The binding site on Protein C10 from Ditrysia posed a problem of mixed chemistry: a binder had to cover the methionine, leucine and aromatic side chains of a helical surface while accommodating the arginines and polar loop backbone around them. Variants of an 84-residue minibinder were compared at this site, each with the best design up to that point, termed the incumbent. Nothing was measured at the bench; all structures and effects on binding were computed.

Target sequence: MASLQSVTVDQVRLILTEIIEALESPDYAPKLDEAKEAAGNEMLKMMQIVFPMVVQIEMETIKRHGFINSREGIVQFTQLVREMERADTEVARLHSQVRAHYLPPVSISSTVDTSL

Starting binder sequence: SLAARIRRRVQARLLKYLRKVVEAAGGDEWTEDQKKTLQEIADEAKKYGLAELEEFVLEIKGNAKIVSEAKNKILLFMKLVFGN

The two are predicted to dock like this:
């Protein structure tokens, strides 16, 4: 497992990009689209149906980059992303794209205002 | 900025209370005390401009049965989305 102290901004950008590519791949995108249709853009249904699928893809991706394939690993990775996105606009942009796969639209969302 | 730091501290406090309510979910409906707590959390979130948190709390308040059935997923979601 890579130490959190040794993970670079470039590595986080790469990992987030791989997660997005997997979410949008032929292997997963149709399944995610079906789940989103079933959830109907309702936040709690998105949490029950779509969110676990996205987390599983994230966990599989971060495992290839040295994180533990577990709940603790995705929590650690996400904490690192949240630290880096405060100072790196590309990390923030990529993280917003991942979150958009399981967060429904809201009238005012943090994704619209994340740069401020 | 000072405002952003205040908002982060308020959000963390509100999430602590929200987590306790979610952990206590157990039926098809919230108790009257739980509804009051959830509304107070939503009102405080609104006061400090925490619009995403306010909307999330109102969804929780309106859906006791789903929350009781999906408790652990909701708790993980809170950690990943809100950081707490």
């Amino acid at each position: 497992m890579a130490s959190l102290q040794s993970v670079t901004v470039d590595q986080v950008r790469l990992i987030l990009t791989e997660i997005i590519e997997a979410l949008e791949s032929p292997d997963y995108a149709p399944k995610l689209d079906e789940a989103k249709e079933a959830a109907g853009n309702e936040m709690l249904k998105m949490m029950q149906i779509v969110f676990p699928m996205v987390v599983q893809i994230e966990m599989e991706t971060i495992k290839r980059h040295g994180f533990i394939n577990s709940r603790e690993g995705i929590v650690q990775f996400t904490q690192l992303v949240r630290e880096m996105e405060r100072a790196d606009t590309e990390v923030a942009r990529l993280h917003s794209q991942v979150r958009a796969h399981y967060l429904p639209p809201v009238s005012i969302s943090s994704t619209v205002d994340t740069s401020l | 900025s000072l405002a952003a730091r205040i908002r982060r501290r308020v959000q963390a406090r509100l999430l602590k209370y929200l987590r306790k309510v979610v952990e206590a979910a157990g039926g098809d409906e919230w108790t009257e005390d739980q509804k009051k707590t959830l509304q107070e959390i939503a009102d405080e979130a609104k006061k400090y401009g925490l619009a995403e948190l306010e909307e999330f709390v109102l969804e929780i308040k309106g859906n006791a049965k789903i929350v009781s059935e999906a408790k652990n997923k909701i708790l993980l979601f809170m950690k990943l989305v809100f950081g707490n």

In the starting model, binder helix 3 lay against target M43 and L44, and helix 4 ran across target M47 and F51 toward R82. Substitutions and helix numbers always refer to the binder.

## Variant 1: K79Q

K79Q neutralized a helix 4 lysine that sat near the like charge of target R71. Benchmarked against the starting design, the variant ranked about equally for predicted binding and was not retained. The glutamine hydrogen-bonded to target R71 and touched V75, so the repulsion it removed had probably cost little.

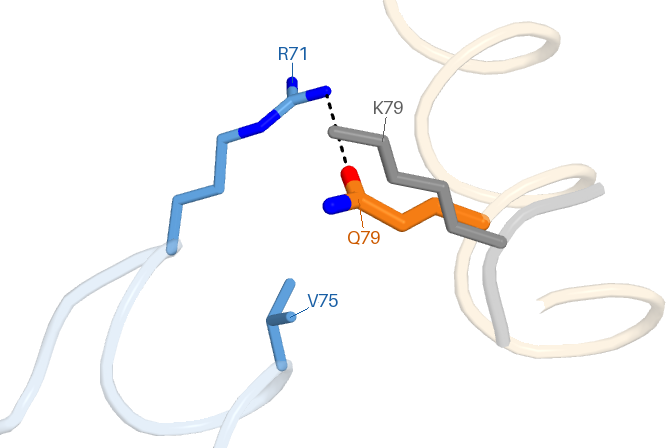
K79Q beside target R71 and V75, with the old side chain in gray, the new one in orange and target residues in blue. In every panel, a dashed line is a polar contact in that particular model; the text counts only contacts that most of the models share.

## Variant 2: E52D

E52D shortened a helix 3 glutamate that only grazed target R99. The variant showed essentially unchanged binding in the model and was set aside. The aspartate rested against target I108, a nonpolar partner unlikely to reward a carboxylate.

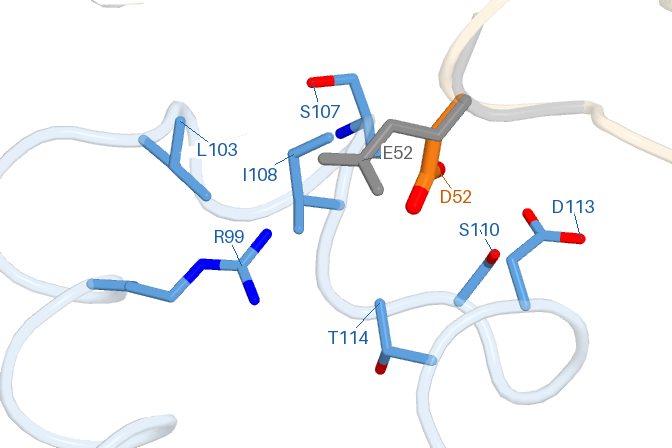
E52D with nearby target residues, including R99, L103 and I108.

## Variant 3: F56M/E59V/K79W

In helix 3, F56 had touched target M43, and E59 both M43 and L44; binder K79 lay near target R71. The F56M/E59V/K79W form was predicted to grip less tightly and was dropped. M56 kept target M43, V59 kept only target L44, and W79 reached target V75, Q79 and R82. Other helix 4 residues lost target Q48, V75 and L103, suggesting a disturbed fit that could not be assigned to one substitution.

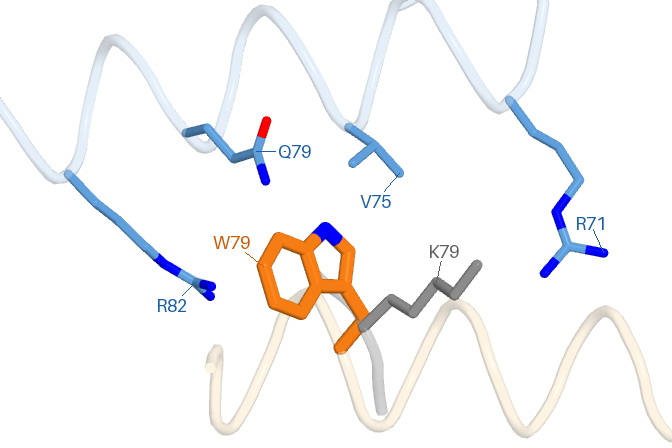
K79W among target R71, V75, Q79 and R82.

## Variant 4: A70N

A70N placed an amide at a helix 4 position with no persistent target contact. The variant was classed as enhancing predicted affinity and became the incumbent. N70 merely brushed target Q48, but binder E52 now met target V106, and binder E55 hydrogen-bonded to target S107. The benefit may therefore have been indirect, arising from how helix 3 was seated.

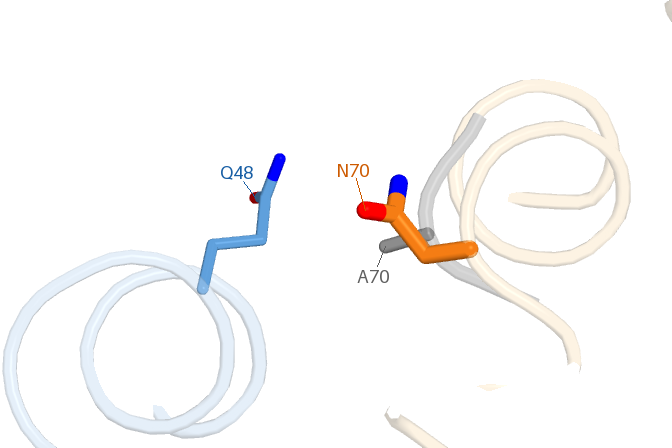
A70N next to target Q48.

## Variant 5: E55K/K73L/L80V

Helix 3 residue E55 had touched target M43 and hydrogen-bonded to S107. In helix 4, K73 lay on target M47 and P52, and L80 on target F51, I74, V75 and T78. Against the incumbent, E55K/K73L/L80V ranked far higher for predicted binding, and all three substitutions were carried forward.

L73 added target F51 to its contacts, and K55 kept target M43. V80 retained only target F51 from the leucine's packing, while its backbone bonded to target R82. Binder E59 also gained a hydrogen bond to the backbone of target M43. Replacing a charge with leucine over a nonpolar patch plausibly helped, although no substitution was tested alone.

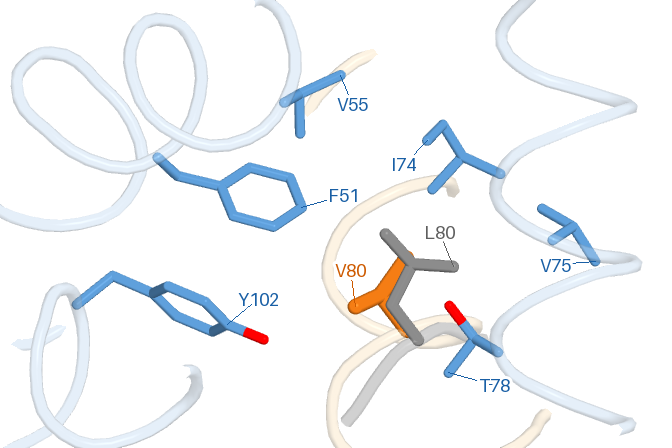
L80V with target F51, V55, I74, V75, T78 and Y102.

## Variant 6: L76F

L76F enlarged a helix 4 leucine that lay against target F51 and R71. The variant showed better computed binding and replaced the incumbent. The ring kept both contacts and extended to target V55, I74 and V75. It probably filled nonpolar space more completely, including surface that binder position 80 had covered before it was shortened.

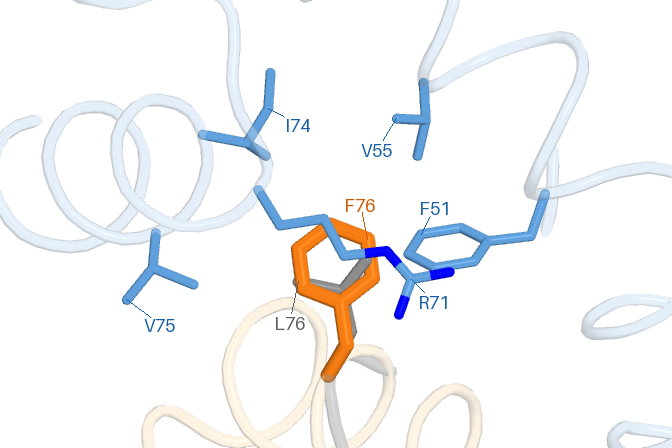
L76F amid target F51, V55, R71, I74 and V75.

## Variant 7: G49K

G49K added a side chain to a loop glycine without a stable target partner. This form was predicted to hold the target about as tightly and was not kept. The lysine only skimmed target V112, and the loss of a backbone hydrogen bond from binder V81 to target R82 had no evident cost.

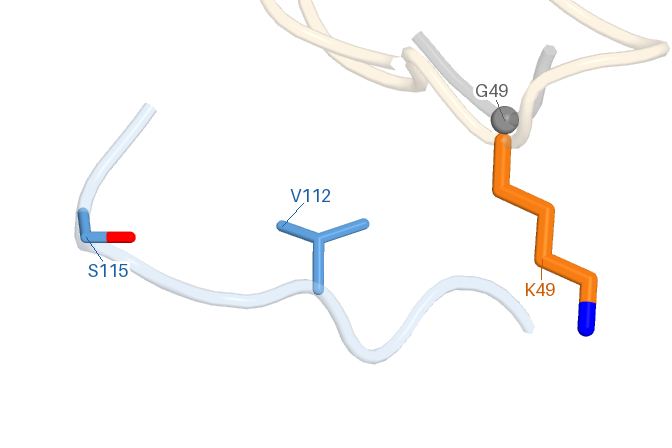
G49K near target V112 and S115.

## Variant 8: T37E

T37E introduced a charge in helix 2, where the threonine made no lasting target contact. It was classed as preserving predicted affinity, and the incumbent stood. The glutamate also stayed clear of the target, which likely explained the tolerance, although binder F77 picked up target L103.

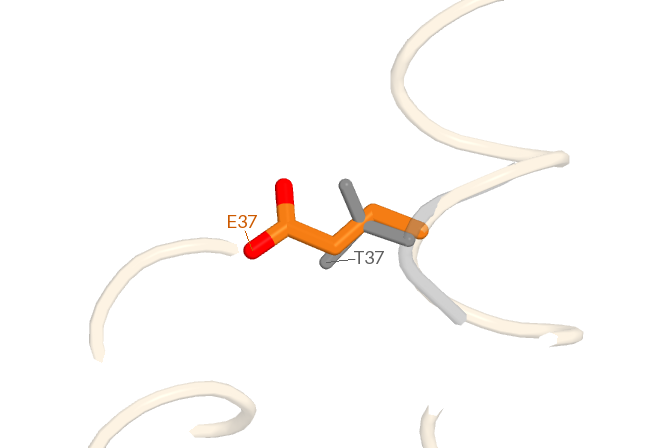
T37E, with no target residue close enough to draw.

## Variant 9: G83P

G83P restricted a loop position near the C-terminus that lightly touched target R82. Compared with the incumbent, it ranked about level for predicted binding and was not adopted. Proline leaned on target R82, but binder V80 and V81 lost their backbone hydrogen bonds to that arginine, possibly offsetting the gain.

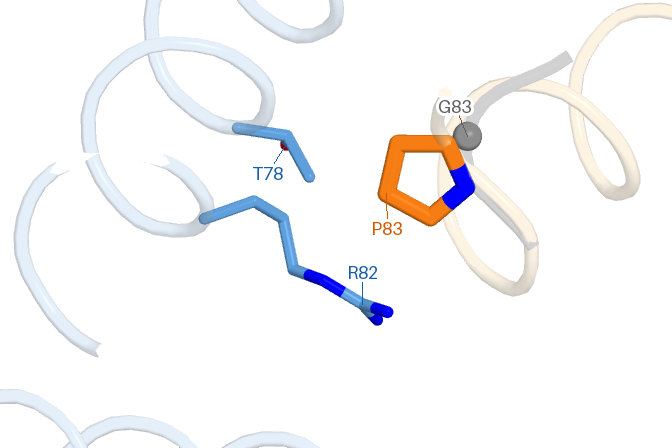
G83P beside target T78 and R82.

## Variant 10: R7H/K79Y/F82M

R7 in helix 1 had contacted target L116. In helix 4, K79 touched target V75 and bonded through its backbone to target R82, while F82 grazed target M43 and R82. R7H/K79Y/F82M showed poorer modelled binding and was discarded. H7 lost contact, Y79 added a hydrogen bond to target Q79, and M82 settled on target M43. The new contacts may not have compensated for the loss of target L116 and of some helix 3 packing, but individual effects were unresolved.

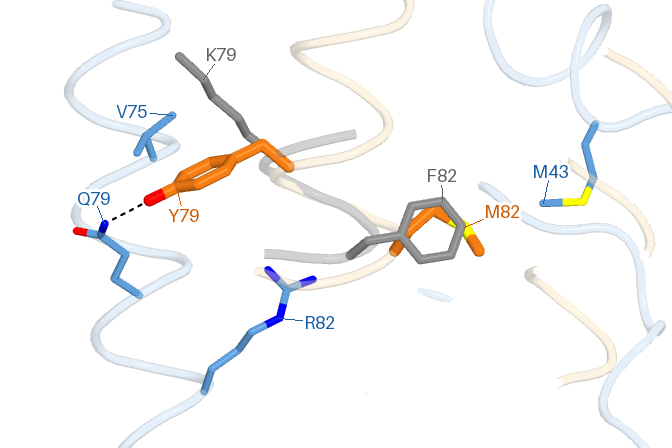
K79Y and F82M with target M43, V75, Q79 and R82.

## Variant 11: F56V/E59I/V80I

Binder F56 had covered target M43 and L44, whose backbone was hydrogen-bonded by binder E59, and V80 met target F51 and R82. The F56V/E59I/V80I form was expected to grip less tightly and was rejected. I80 reached target I74, V75 and T78, but V56 lost target L44, and I59 could not form the hydrogen bonds. Either the weakened helix 3 contacts or crowding beside binder F76 could have contributed.

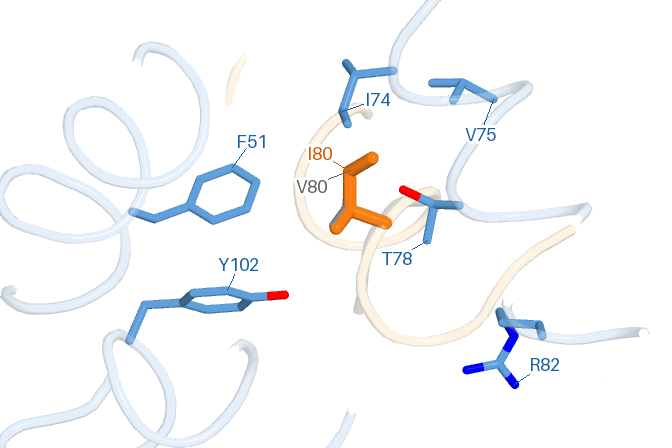
V80I with target F51, I74, V75, T78, R82 and Y102.

## Variant 12: A51I

A51I enlarged a helix 3 alanine in marginal contact with target V106 and I108. The variant was annotated as affinity-preserving in the prediction and went no further. Isoleucine found no consistent target partner, so its extra nonpolar surface apparently went unused.

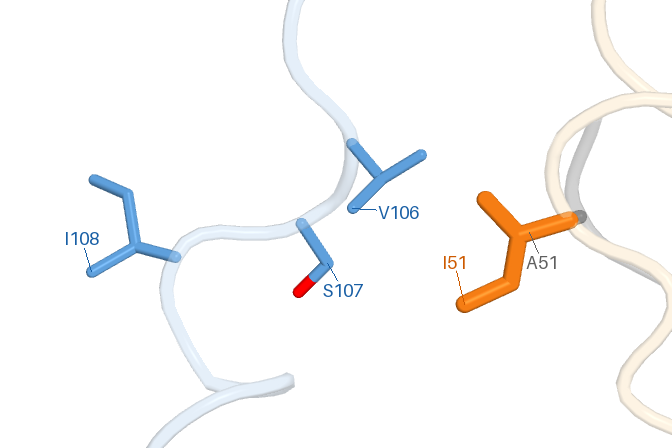
A51I near target V106, S107 and I108.

## Variant 13: N72E

N72E put an acid in helix 4, where asparagine had just reached target R71. Benchmarked against the incumbent, it ranked about equally for computed binding and was left out. The glutamate's contact was similarly faint, suggesting that nearby opposite charges were not enough to secure a salt bridge.

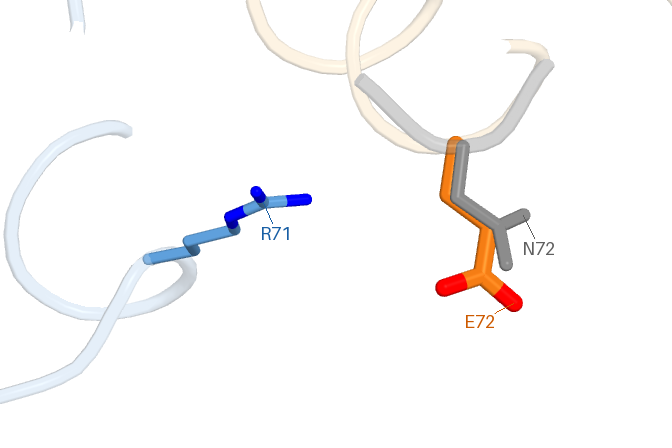
N72E beside target R71.

## Variant 14: Y48I/E59L/K79G

Y48 in helix 2 had no regular target contact, whereas E59 engaged target E42, M43 and L44, and K79 met target V75 and R82. Y48I/E59L/K79G showed weaker predicted binding and was not retained. I48 stayed off the interface, L59 touched only target M43, and G79 kept only its backbone bond. Binder K55 also lost its target contacts. Removal of the E59 hydrogen bonds was a plausible cause, though glycine may also have destabilized helix 4.

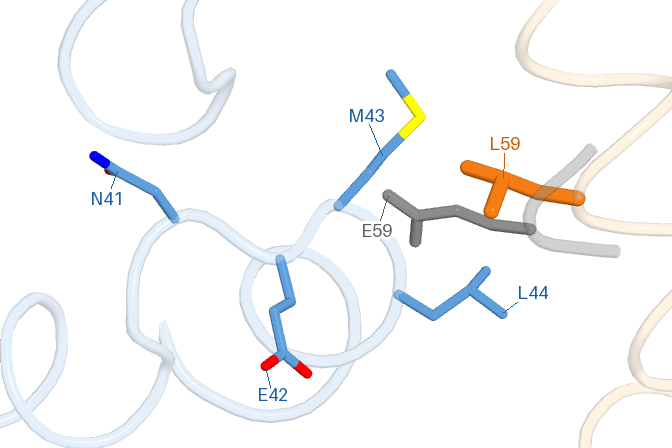
E59L against target N41, E42, M43 and L44.

## Variant 15: Y17K/T37E/K79E

Y17K/T37E/K79E altered two noncontacting residues, in helices 1 and 2, and reversed the charge of the lysine lying on target V75. This form was predicted to grip about as tightly, leaving the incumbent in place. K17 and E37 remained unengaged. E79 kept the lysine's contacts and formed a salt bridge with target R71, perhaps worth little in competition with water.

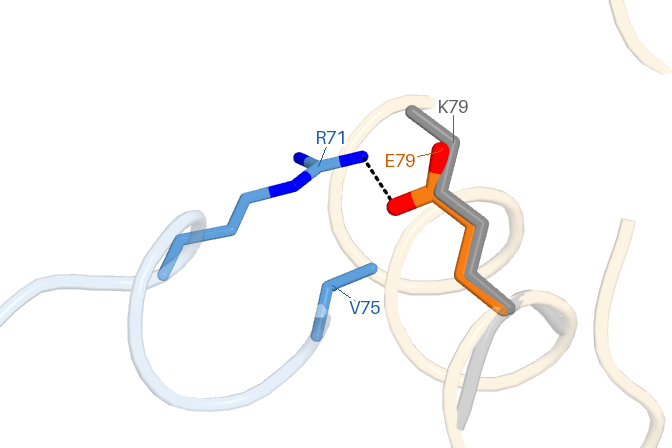
K79E with target R71 and V75.

## Variant 16: I66F

I66F introduced a ring where a helix 4 isoleucine had brushed target L44 and Q48. It was classed as preserving modelled affinity and was not carried forward. Phenylalanine packed against target L44, M47 and Q48; the contacts did not explain why this brought no gain.

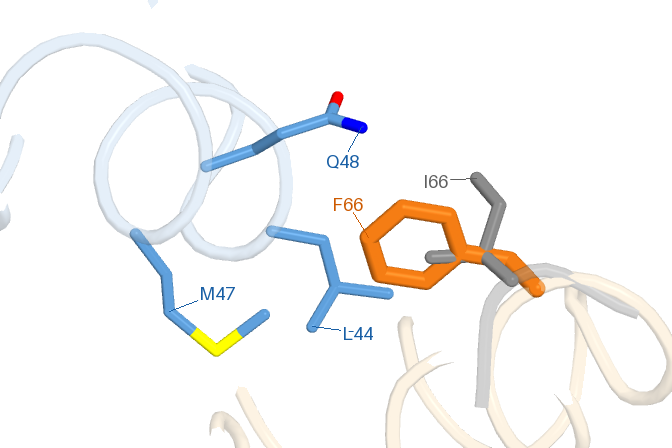
I66F alongside target L44, M47 and Q48.

## Variant 17: A3P

A3P replaced an alanine early in helix 1 that lacked any sustained target contact. The variant ranked about level with the incumbent for predicted binding and did not displace it. Proline likewise found no partner, and was probably tolerated because the first turn of a helix accommodates it readily.

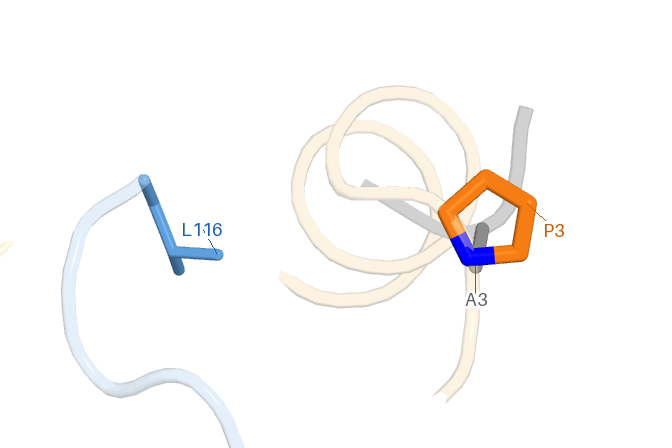
A3P with target L116.

## Variant 18: R8E/K79W/V81W

R8 in helix 1 had rested against the like-charged target R86. In helix 4, K79 met target V75 and R82, while V81 touched target L103 and bonded through its backbone to target R82 and R99. R8E/K79W/V81W showed far poorer predicted binding and was dropped.

E8 formed no salt bridge and lost contact altogether. W79 spread over target V75, T78, Q79 and R82, and W81 over target M43, Y102, L103 and P104. Meanwhile, binder E52 lost its salt bridge to target R99, and binder K55 left target P104. The bulky rings may have displaced helix 3, although the three substitutions were not separated.

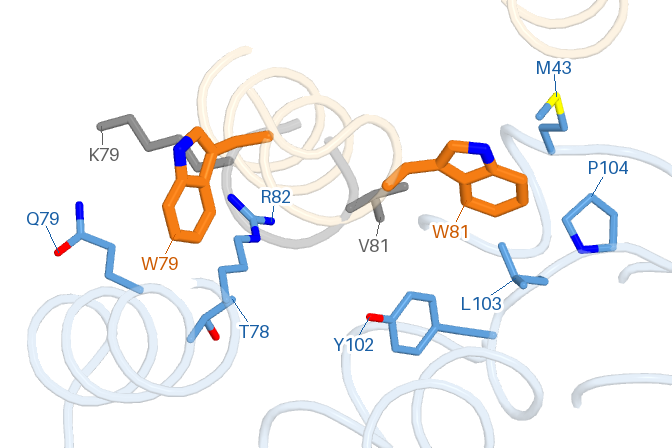
V81W and K79W among target M43, T78, Q79, R82, Y102, L103 and P104.

## Final design and site preferences

The best design was variant 6, which carried A70N/E55K/K73L/L80V/L76F and ranked far above the start for predicted binding, with a confidently modelled interface.

Final binder sequence: SLAARIRRRVQARLLKYLRKVVEAAGGDEWTEDQKKTLQEIADEAKKYGLAELEKFVLEIKGNAKIVSENKNLILFFMKVVFGN

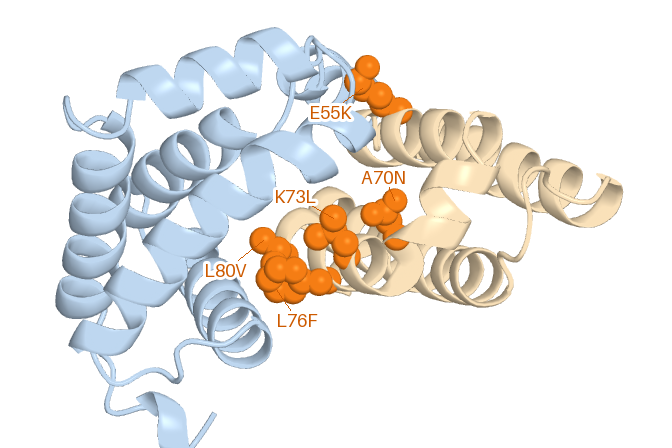
The final complex, with the target in pale blue, the binder in pale orange and side chains that differ from the start as orange spheres.

The predictions favored a nonpolar helix 4 face, with binder L73, I74, F77 and V80 covering target M47 and F51, and an aromatic F76 extending to target V55, I74 and V75. Asparagine was preferred to alanine at binder position 70 despite little direct contact. On helix 3, the favored arrangement placed F56 over target M43 and L44, the E59 carboxylate against their backbone, and K55 by target N41 and P104.

Every variant with a nonpolar residue at binder position 59 or an aromatic at 79 ranked lower, as did those enlarging V80 or V81, though always alongside other substitutions. Glutamine and glutamate were tolerated at binder position 79, and peripheral changes brought no clear benefit. Overall, the predictions favored close nonpolar packing around target F51, a retained glutamate at binder position 59, and avoiding added bulk at binder positions 79 to 81.